The target is a dihydroorotase from Gemmatimonadota, possibly just one domain of it: MTTTVRVFVNGRGLDAPAGGTALDAVSVHSSADAAAVHEGRLLVTDSRGLPVPADTPLFNGALFRLIPNRERDAADPATQFDS

The starting binder is an antibody Fv, numbered sequentially along each chain: VH: QVQLVQSGAEVKKPGSSVKVSCKASGGTFRYYYVGWVRQAPGQGLEWVGSVSQFLDKANYARKFQGRVTITADKSSNIAYMELTSLRFEDTAVYYCARYSSYSKAQLSEEHREQLGVWGQGTTVTVSS VL: QSALTQPPSASGSPGQSVTISCTGTYNNIGNGRYVSWYQQHAGKVPKLMIFEDSERPSGVPDRFSGSKSGNTASLTVSGLQAEDEADYYCSSRASNRINYVFGGGTKLTVL

In silico complex, binder last:
């Protein structure tokens, strides 16, 4: 059993812990981006831009993108009042 | 089925400190902030602060800034709240509860309830 | 002073409806921030009754309903029962979107 899996975040390949999640992959990629995901400022998506849960289990070849979260609370489509 | 279990009641003298623990059983703090809410006798709910175990980052209500430290153990799903320089008005029940700041699109269904899981409360009595 | 204003008390007779208001500002209610409601019986921990303005957790009866208009959120308890006698608190997120704020609470009396 390997201790890591090969995944891609924003087109960059990296080794993430076997048994880890999308959040672990983002953490290896960038601690600042992982903070933004955890705080709801970034979304983790698949290659097509569709959101995936942060707790998505990893597998070899998994592909993730990070995009700004333009949806805040249900009726607040922008961060205008928070920035 | 997650439960938050807190440490037992404390009786403290003015000027001393108290440290209350909050342990997740049957669940995790990884995707959550652990929030702390207190309630003085006959009073309402008051936010104290929170910590993200994942970020190792705490946020405090302004009223408690400088007297409170909130931490989370990365390896054991235990969070702590320490309040120093205790005063008589700090007498209260202290609750922990969990919540997240993830986008709804990134939460599994069980994570959507915000402050839905509470600890049983820890009574802290400040008495001379 | 609480950033969210609730009436200190409310009352109703069994079988009737009571509505408890929670008034804030544009920045903590009116801009679409989610409001939650908690029920607390004497000596008990608070229990989440409504989240995301109007959603009920599993096990909460449908006679509890939440709504929001402008800067005011409302909890309506219909078909009032003796067991509904409790303190009720609203909440939303602080301006930093991480900390919570609570209303001052409303004591609901069943006559």
């Amino acid at each position: 059993m390997t201790t890591t899996v090969r995944v891609f975040v924003n087109g960059r390949g990296l080794d993430a812990p076997a048994g880890g999640t999308a959040l672990d992959a983002v953490s290896v990629h960038s601690s600042a981006d992982a903070a933004a995901v955890h705080e709801g400022r970034l979304l983790v998506t698949d290659s097509r831009g569709l959101p995936v849960p942060a707790d998505t289990p990893l597998f070899n070849g998994a592909l993730f993108r990070l995009i700004p979260n333009r949806e805040r609370d249900a009726a607040d489509p922008a961060t205008q009042f928070d920035s | 089925q997650v439960q938050l279990v807190q440490s037992g009641a404390e009786v403290k003298k003015p000027g001393s400190s108290v440290k209350v623990s909050c342990k997740a059983s049957g669940g995790t703090f990884r995707y959550y902030y652990v929030g702390w809410v207190r309630q003085a006798p006959g009073q309402g709910l008051e936010w104290v602060g929170s910590v993200s175990q994942f970020l190792d980052k705490a946020n405090y209500a302004r009223k408690f800034q400088g007297r409170v430290t909130i931490t989370a153990d990365k390896s054991s799903n235990i969070a702590y709240m320490e309040l120093t320089s205790l005063r008589f008005e700090d007498t209260a029940v202290y609750y922990c509860a969990r919540y997240s700041s993830y986008s709804k699109a990134q939460l599994s269904e069980e994570h959507r309830e915000q402050l839905g899981v509470w600890g049983q409360g820890t009574t802290v009595t400040v008495s001379s | 002073q609480s950033a969210l204003t609730q009436p200190p008390s409310a009352s109703g007779s069994p079988g009737q409806s009571v509505t408890i208001s929670c008034t804030g500002t544009y920045n903590n209610i009116g801009n679409g921030r989610y409001v939650s409601w908690y029920q607390q019986h004497a000596g008990k921990v608070p229990k989440l009754m409504i989240f995301e303005d109007s959603e009920r957790p599993s096990g909460v009866p449908d006679r509890f309903s939440g709504s929001k208009s402008g800067n005011t959120a409302s909890l309506t308890v219909s078909g009032l029962q003796a067991e509904d006698e409790a303190d009720y608190y609203c909440s939303s997120r602080a301006s930093n979107r991480i900390n919570y704020v609570f209303g001052g609470g409303t004591k609901l009396t069943v006559l």

The heavy chain meets the target's helical L23, D24 and A34 to E39, strand residue L43, and loop residues T21, G40 and P51 to D55. The light chain reaches an acidic target loop around D73. Residues given without a chain belong to the target. All structures and outcomes here are model predictions, plausible but untested by experiment.

Heavy-chain S103, in CDR-H3, only grazes G40, L43 and N69. How does the S103G mutant fare against the starting design?

It is predicted to fare better and becomes the running best. The glycine still brushes L43 and N69, while the pose shifts and heavy-chain Q106 loses its packing on V44 and its hydrogen bond to the V52 backbone. The contacts do not explain the gain, though glycine may let the loop bend more comfortably.

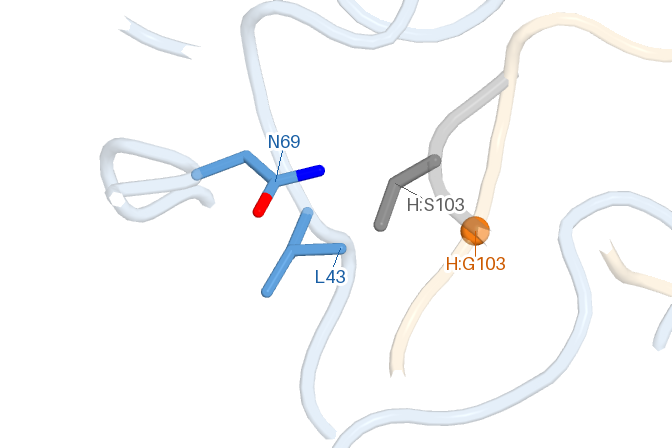
Heavy-chain S103G beside L43 and N69, with the old side chain gray, the new one orange and the target's residues blue. The close-ups each come from a single predicted structure, whose polar contacts are dashed; the description keeps to bonds found in a majority of the models.

Heavy-chain H111 rests on P53 and hydrogen-bonds to D55, light-chain R33 skims Q80 and D82, and light-chain N96 has no lasting contact. Does heavy-chain H111L with light-chain R33H/N96G strengthen, weaken or preserve binding?

It strengthens binding, by this estimate, and all three changes are kept. In a shifted pose, the leucine lies against D55, the histidine against F81, and the glycine bonds backbone to backbone with E39. The light chain also gains contacts with D82 and S83, although light-chain I98 leaves E39. No single change can be credited.

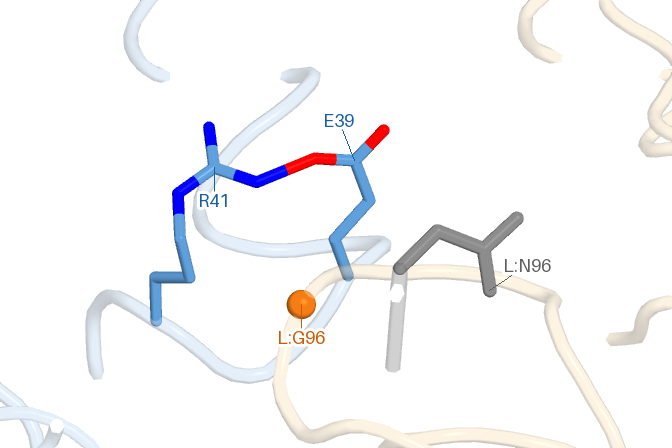
Light-chain N96G near E39 and R41, with the old binder laid onto the new pose.

Heavy-chain Y32 brushes H38 and heavy-chain Y33 leans on it. Heavy-chain Q106 touches L43 and hydrogen-bonds to the backbones of V44 and A54. Is binding lost with heavy-chain Y32H/Y33H/Q106G?

No, the prediction is a gain, and this mutant becomes the running best. Both histidines make only faint contact, and the glycine keeps the A54 bond, which needs no side chain. The pose moves: heavy-chain S101 and K104 bond through their backbones to G40 and E71, and heavy-chain L107 meets D55, while contacts with D82 and heavy-chain Y31's packing on A54 go. Together the changes may seat CDR-H3 better.

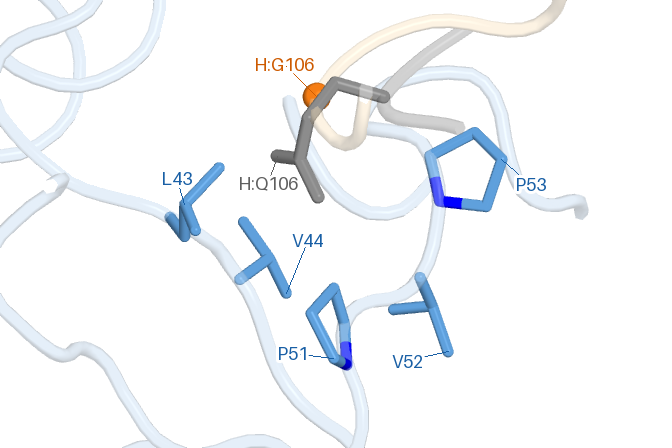
Heavy-chain Q106G among L43, V44, P51, V52 and P53.

Heavy-chain Y102 lies against V37, H38 and A54 and hydrogen-bonds to H38 and N69. Heavy-chain A105 touches P51, and light-chain Y100 has no stable contact. Does the binder attach better after heavy-chain Y102H/A105H with light-chain Y100F?

No, it is predicted to attach far less well, and no reliable pose emerges. Histidine may fill the tyrosine's place poorly or crowd P51, but these effects cannot be separated.

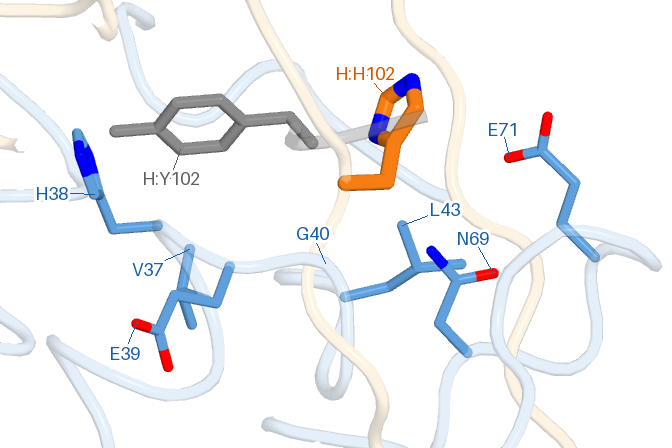
Heavy-chain Y102H near V37, H38 and N69, with the mutant laid onto the earlier pose.

Heavy-chain S52, in CDR-H2, hydrogen-bonds to H38. How does the S52N mutant compare with the running best?

It fares far worse in the model, which cannot place it with confidence. Asparagine can also form hydrogen bonds, so the likely trouble is its greater size and different reach beside H38.

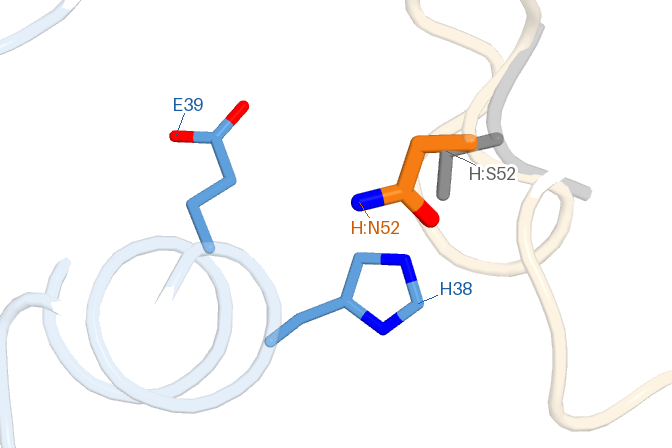
Heavy-chain S52N beside H38 and E39, with the mutant laid onto the earlier pose.

Heavy-chain Y31, in CDR-H1, hydrogen-bonds to T21 and rests on L23 and D55. Is Y31K expected to strengthen, weaken or preserve binding?

It weakens binding greatly, by this estimate, leaving no dependable pose. Lysine could in principle pair with D55, but that probably cannot replace a broad ring covering L23 and a hydroxyl able to reach T21.

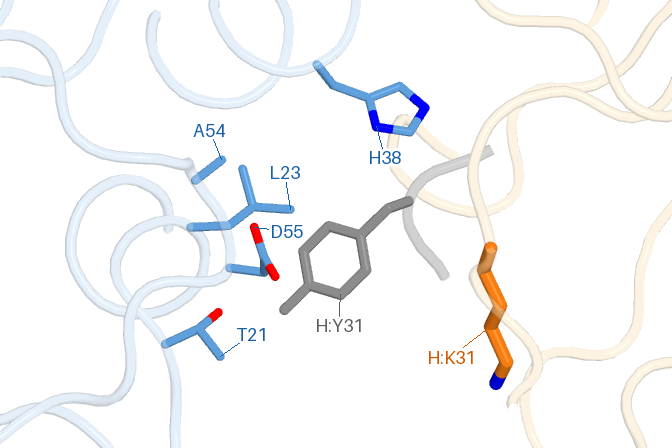
Heavy-chain Y31K near T21, L23 and D55, with the mutant laid onto the earlier pose.

Heavy-chain F54 nestles against L23, A34 and H38, and heavy-chain L107 against D55. Light-chain Y34 touches and hydrogen-bonds to E71 and D73. Does binding suffer with heavy-chain F54Y/L107D and light-chain Y34W?

Yes, predicted binding declines steeply, and the pose becomes uncertain. Each change is suspect: a hydroxyl enters a largely nonpolar patch, an acid lands beside D55, and a bulkier ring meets the acidic loop.

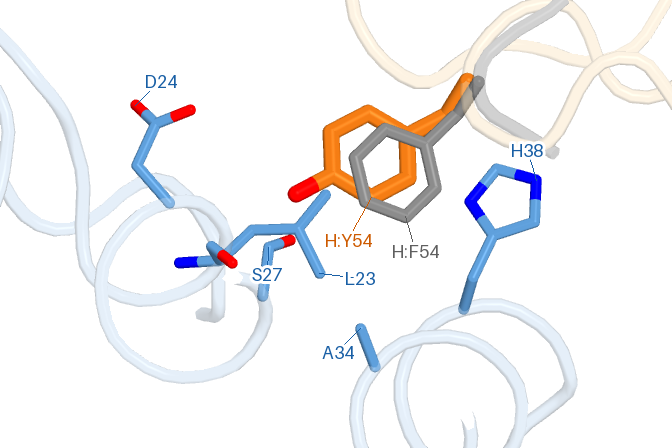
Heavy-chain F54Y near L23, A34 and H38, with the mutant laid onto the earlier pose.

Heavy-chain R30 forms a salt bridge with D24, heavy-chain K104 lies along E71 and bonds to it through its backbone, and light-chain N99 grazes T79 and F81. Does heavy-chain R30E/K104V with light-chain N99R improve attachment?

No, attachment is predicted to be much poorer. The glutamate puts a negative charge next to D24, the valine holds no contact, and the arginine settles on F81. As the pose shifts, CDR-H3 loses contacts with G40, P51 and D55, and light-chain R97 nears the similarly charged R72. Repulsion plausibly contributes.

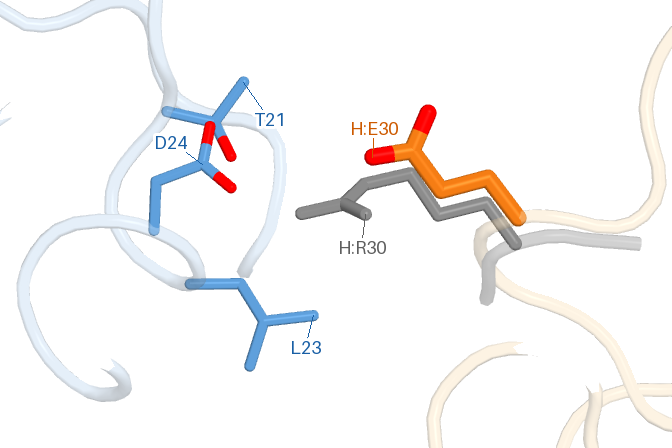
Heavy-chain R30E near T21, L23 and D24.

Heavy-chain Y31 and F54 share L23, and heavy-chain K104 touches E71. How does heavy-chain Y31T/F54V/K104H fare?

It is predicted to fare much worse, with no trustworthy pose. Shrinking both rings probably leaves L23 poorly covered, though the lysine's loss may also matter.

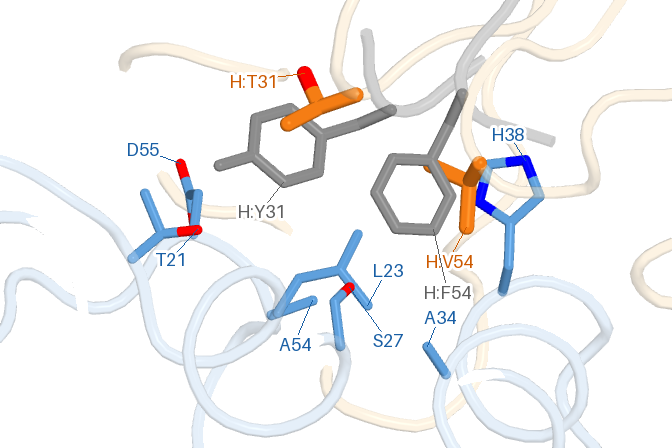
Heavy-chain F54V and Y31T around T21, L23, A34 and H38.

Heavy-chain S108 hydrogen-bonds to D55 through both backbone and side chain. What is the best estimate for S108G: stronger, weaker or unchanged binding?

Far weaker, by this estimate, and the model finds no convincing pose. Glycine removes a hydroxyl well suited to a carboxylate and may loosen the backbone too. Unlike the serine at heavy-chain 103, this one has a clear bonding partner.

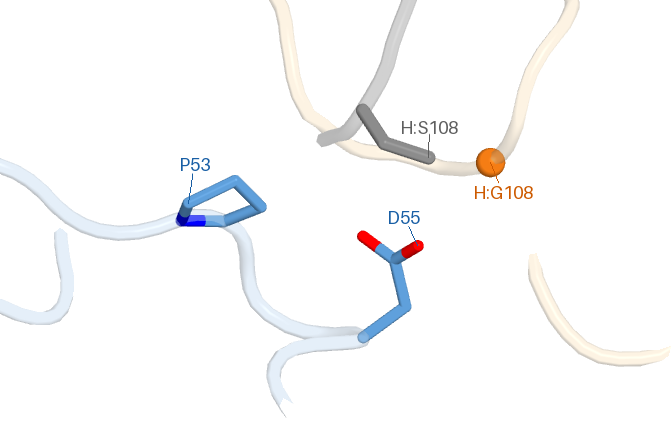
Heavy-chain S108G beside P53 and D55, with the mutant laid onto the earlier pose.

Heavy-chain Y102 spans V37, H38 and A54, heavy-chain G103 just brushes E71, and light-chain A94 has no regular contact. Is binding lost with heavy-chain Y102N/G103Y and light-chain A94N?

Yes, predicted binding falls sharply. Neither asparagine holds the target, and the new tyrosine rests on G40. The pose shifts, parting heavy-chain K57 from E39 and heavy-chain S101 from E39 and G40. Moving the ring along by one position apparently fails to replace it, although neither mutant at heavy-chain 102 isolates that change.

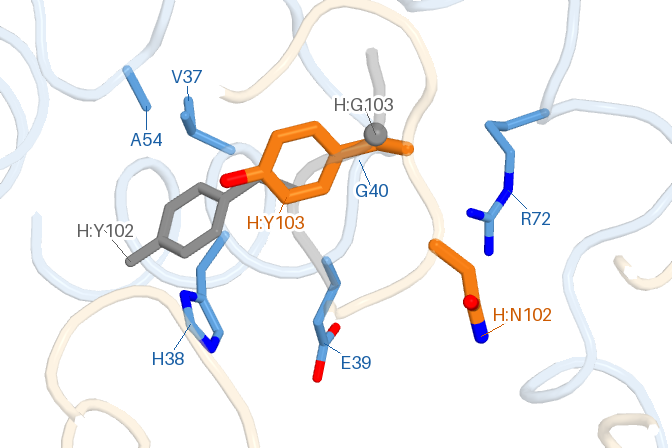
Heavy-chain Y102N/G103Y near V37, H38 and G40, with the old binder laid onto the new pose.

Light-chain Y34 holds E71 and D73. Light-chain R97 forms a salt bridge with E71, hydrogen-bonds to the G40 backbone and touches D73 and A74, while light-chain V101 has no persistent contact. Does the binder attach better after light-chain Y34I/R97K/V101A?

No, it attaches far less well in the prediction. None of the new residues keeps hold of the target, and in the altered pose CDR-H3 loses contacts with E71, P51 and D55. Lysine keeps arginine's charge but lacks its branched bonding group, and isoleucine has no hydroxyl for E71; either could matter.

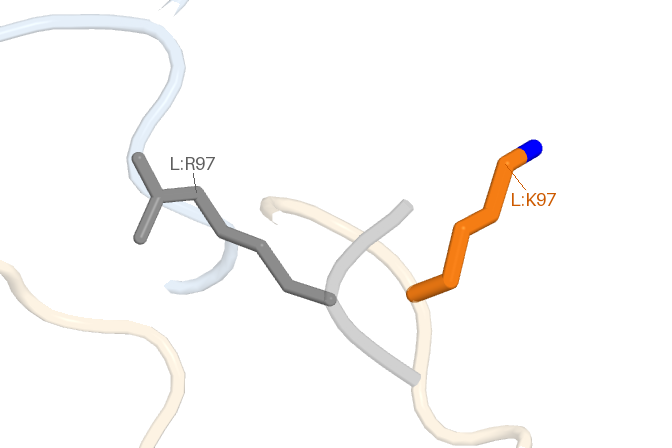
Light-chain R97K, with the old binder laid onto the new pose and no target residue near enough to draw.

Heavy-chain Y31 bonds to T21, heavy-chain K57 forms a salt bridge with E39, and heavy-chain L107 lies against D55. How does heavy-chain Y31F/K57V/L107I compare with the running best?

The model rates it far worse. The pose shifts, and none of the three replacements makes a lasting contact. Losing the hydroxyl and the positive charge may be responsible, though isoleucine's different shape could contribute.

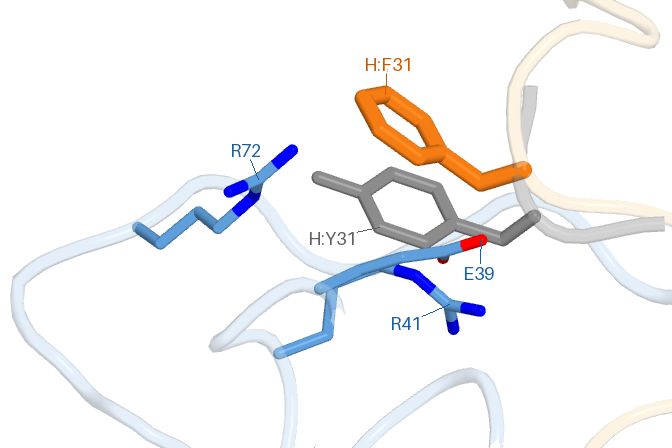
Heavy-chain Y31F with E39, R41 and R72, the old binder laid onto the new pose.

Heavy-chain S101 touches E39 and bonds backbone to backbone with G40. Should S101Q strengthen, weaken or preserve binding?

It weakens binding substantially, by this estimate. Glutamine still touches E39, but the G40 bond disappears. The longer side chain probably keeps the two backbones from meeting.

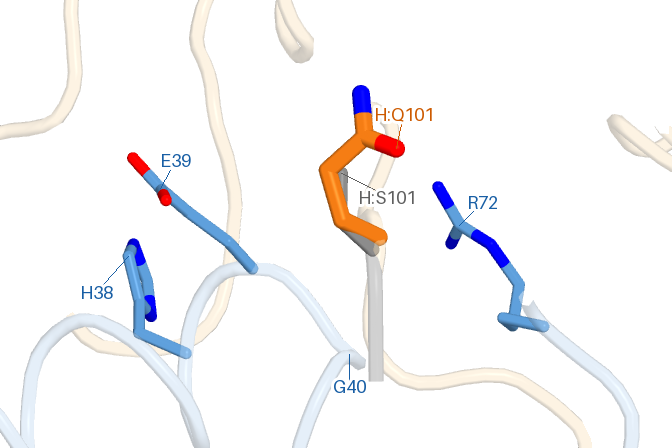
Heavy-chain S101Q near H38, E39, G40 and R72.

Light-chain R97 links the G40 backbone with E71, D73 and A74. Does R97N alone cost any binding?

Yes, predicted binding declines, though less drastically than with the other rejected mutants. Asparagine merely grazes P77, and light-chain H33 loses a hydrogen bond to D73 while light-chain Y34 loses its packing there. Taken with the lysine mutant, this suggests that arginine's reach and branched, charged tip help organize the loop contacts.

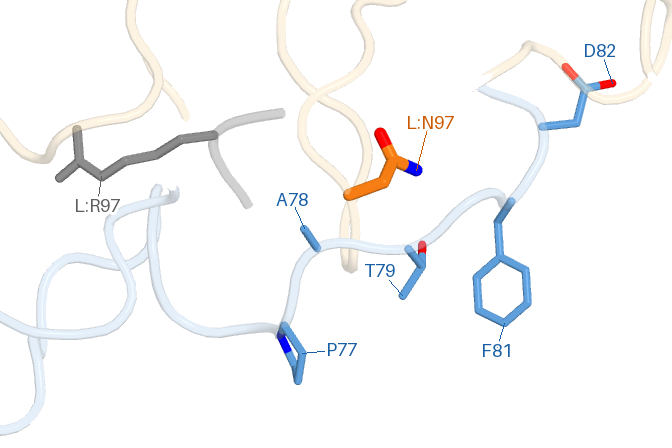
Light-chain R97N near P77, A78 and T79, with the old binder laid onto the new pose.

The overall best design carries heavy-chain Y32H/Y33H/S103G/Q106G/H111L and light-chain R33H/N96G. It is predicted to bind far better than the start, with a confidently modelled interface: VH: QVQLVQSGAEVKKPGSSVKVSCKASGGTFRYHHVGWVRQAPGQGLEWVGSVSQFLDKANYARKFQGRVTITADKSSNIAYMELTSLRFEDTAVYYCARYSSYGKAGLSEELREQLGVWGQGTTVTVSS VL: QSALTQPPSASGSPGQSVTISCTGTYNNIGNGHYVSWYQQHAGKVPKLMIFEDSERPSGVPDRFSGSKSGNTASLTVSGLQAEDEADYYCSSRASGRINYVFGGGTKLTVL

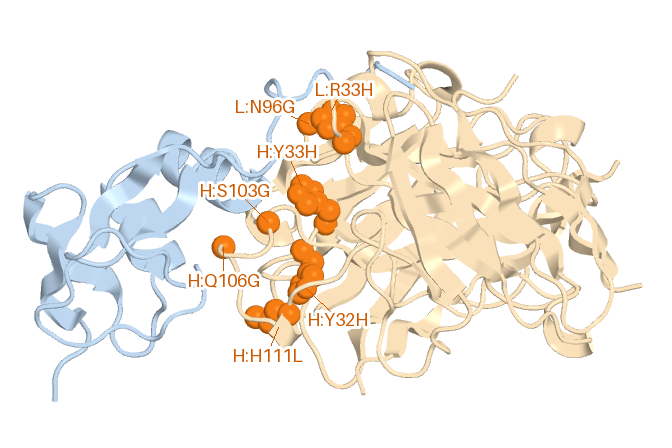
The final complex, with the target pale blue, the binder pale orange and the side chains that differ from the start as orange spheres.

For this target, the predictions favor aromatic cover over L23 and H38, backed by well-placed hydrogen bonds. Single changes support tyrosine at heavy-chain 31 for T21 and L23, small serines at heavy-chain 52 and 101 for H38 and the G40 backbone, serine at heavy-chain 108 for D55, and arginine at light-chain 97 for E71. They also support glycine at heavy-chain 103, where a serine contributes little contact.

Grouped changes suggest, less firmly, keeping the rings of heavy-chain F54 and Y102 around H38, leucine at heavy-chain 107, light-chain Y34 on the acidic loop, and heavy-chain R30, K57 and K104 facing D24, E39 and E71. The predictions discourage adding acids beside D24 or D55, enlarging the serines near H38 and G40, shrinking the interface rings, and assuming that a chemically similar residue can do the same job.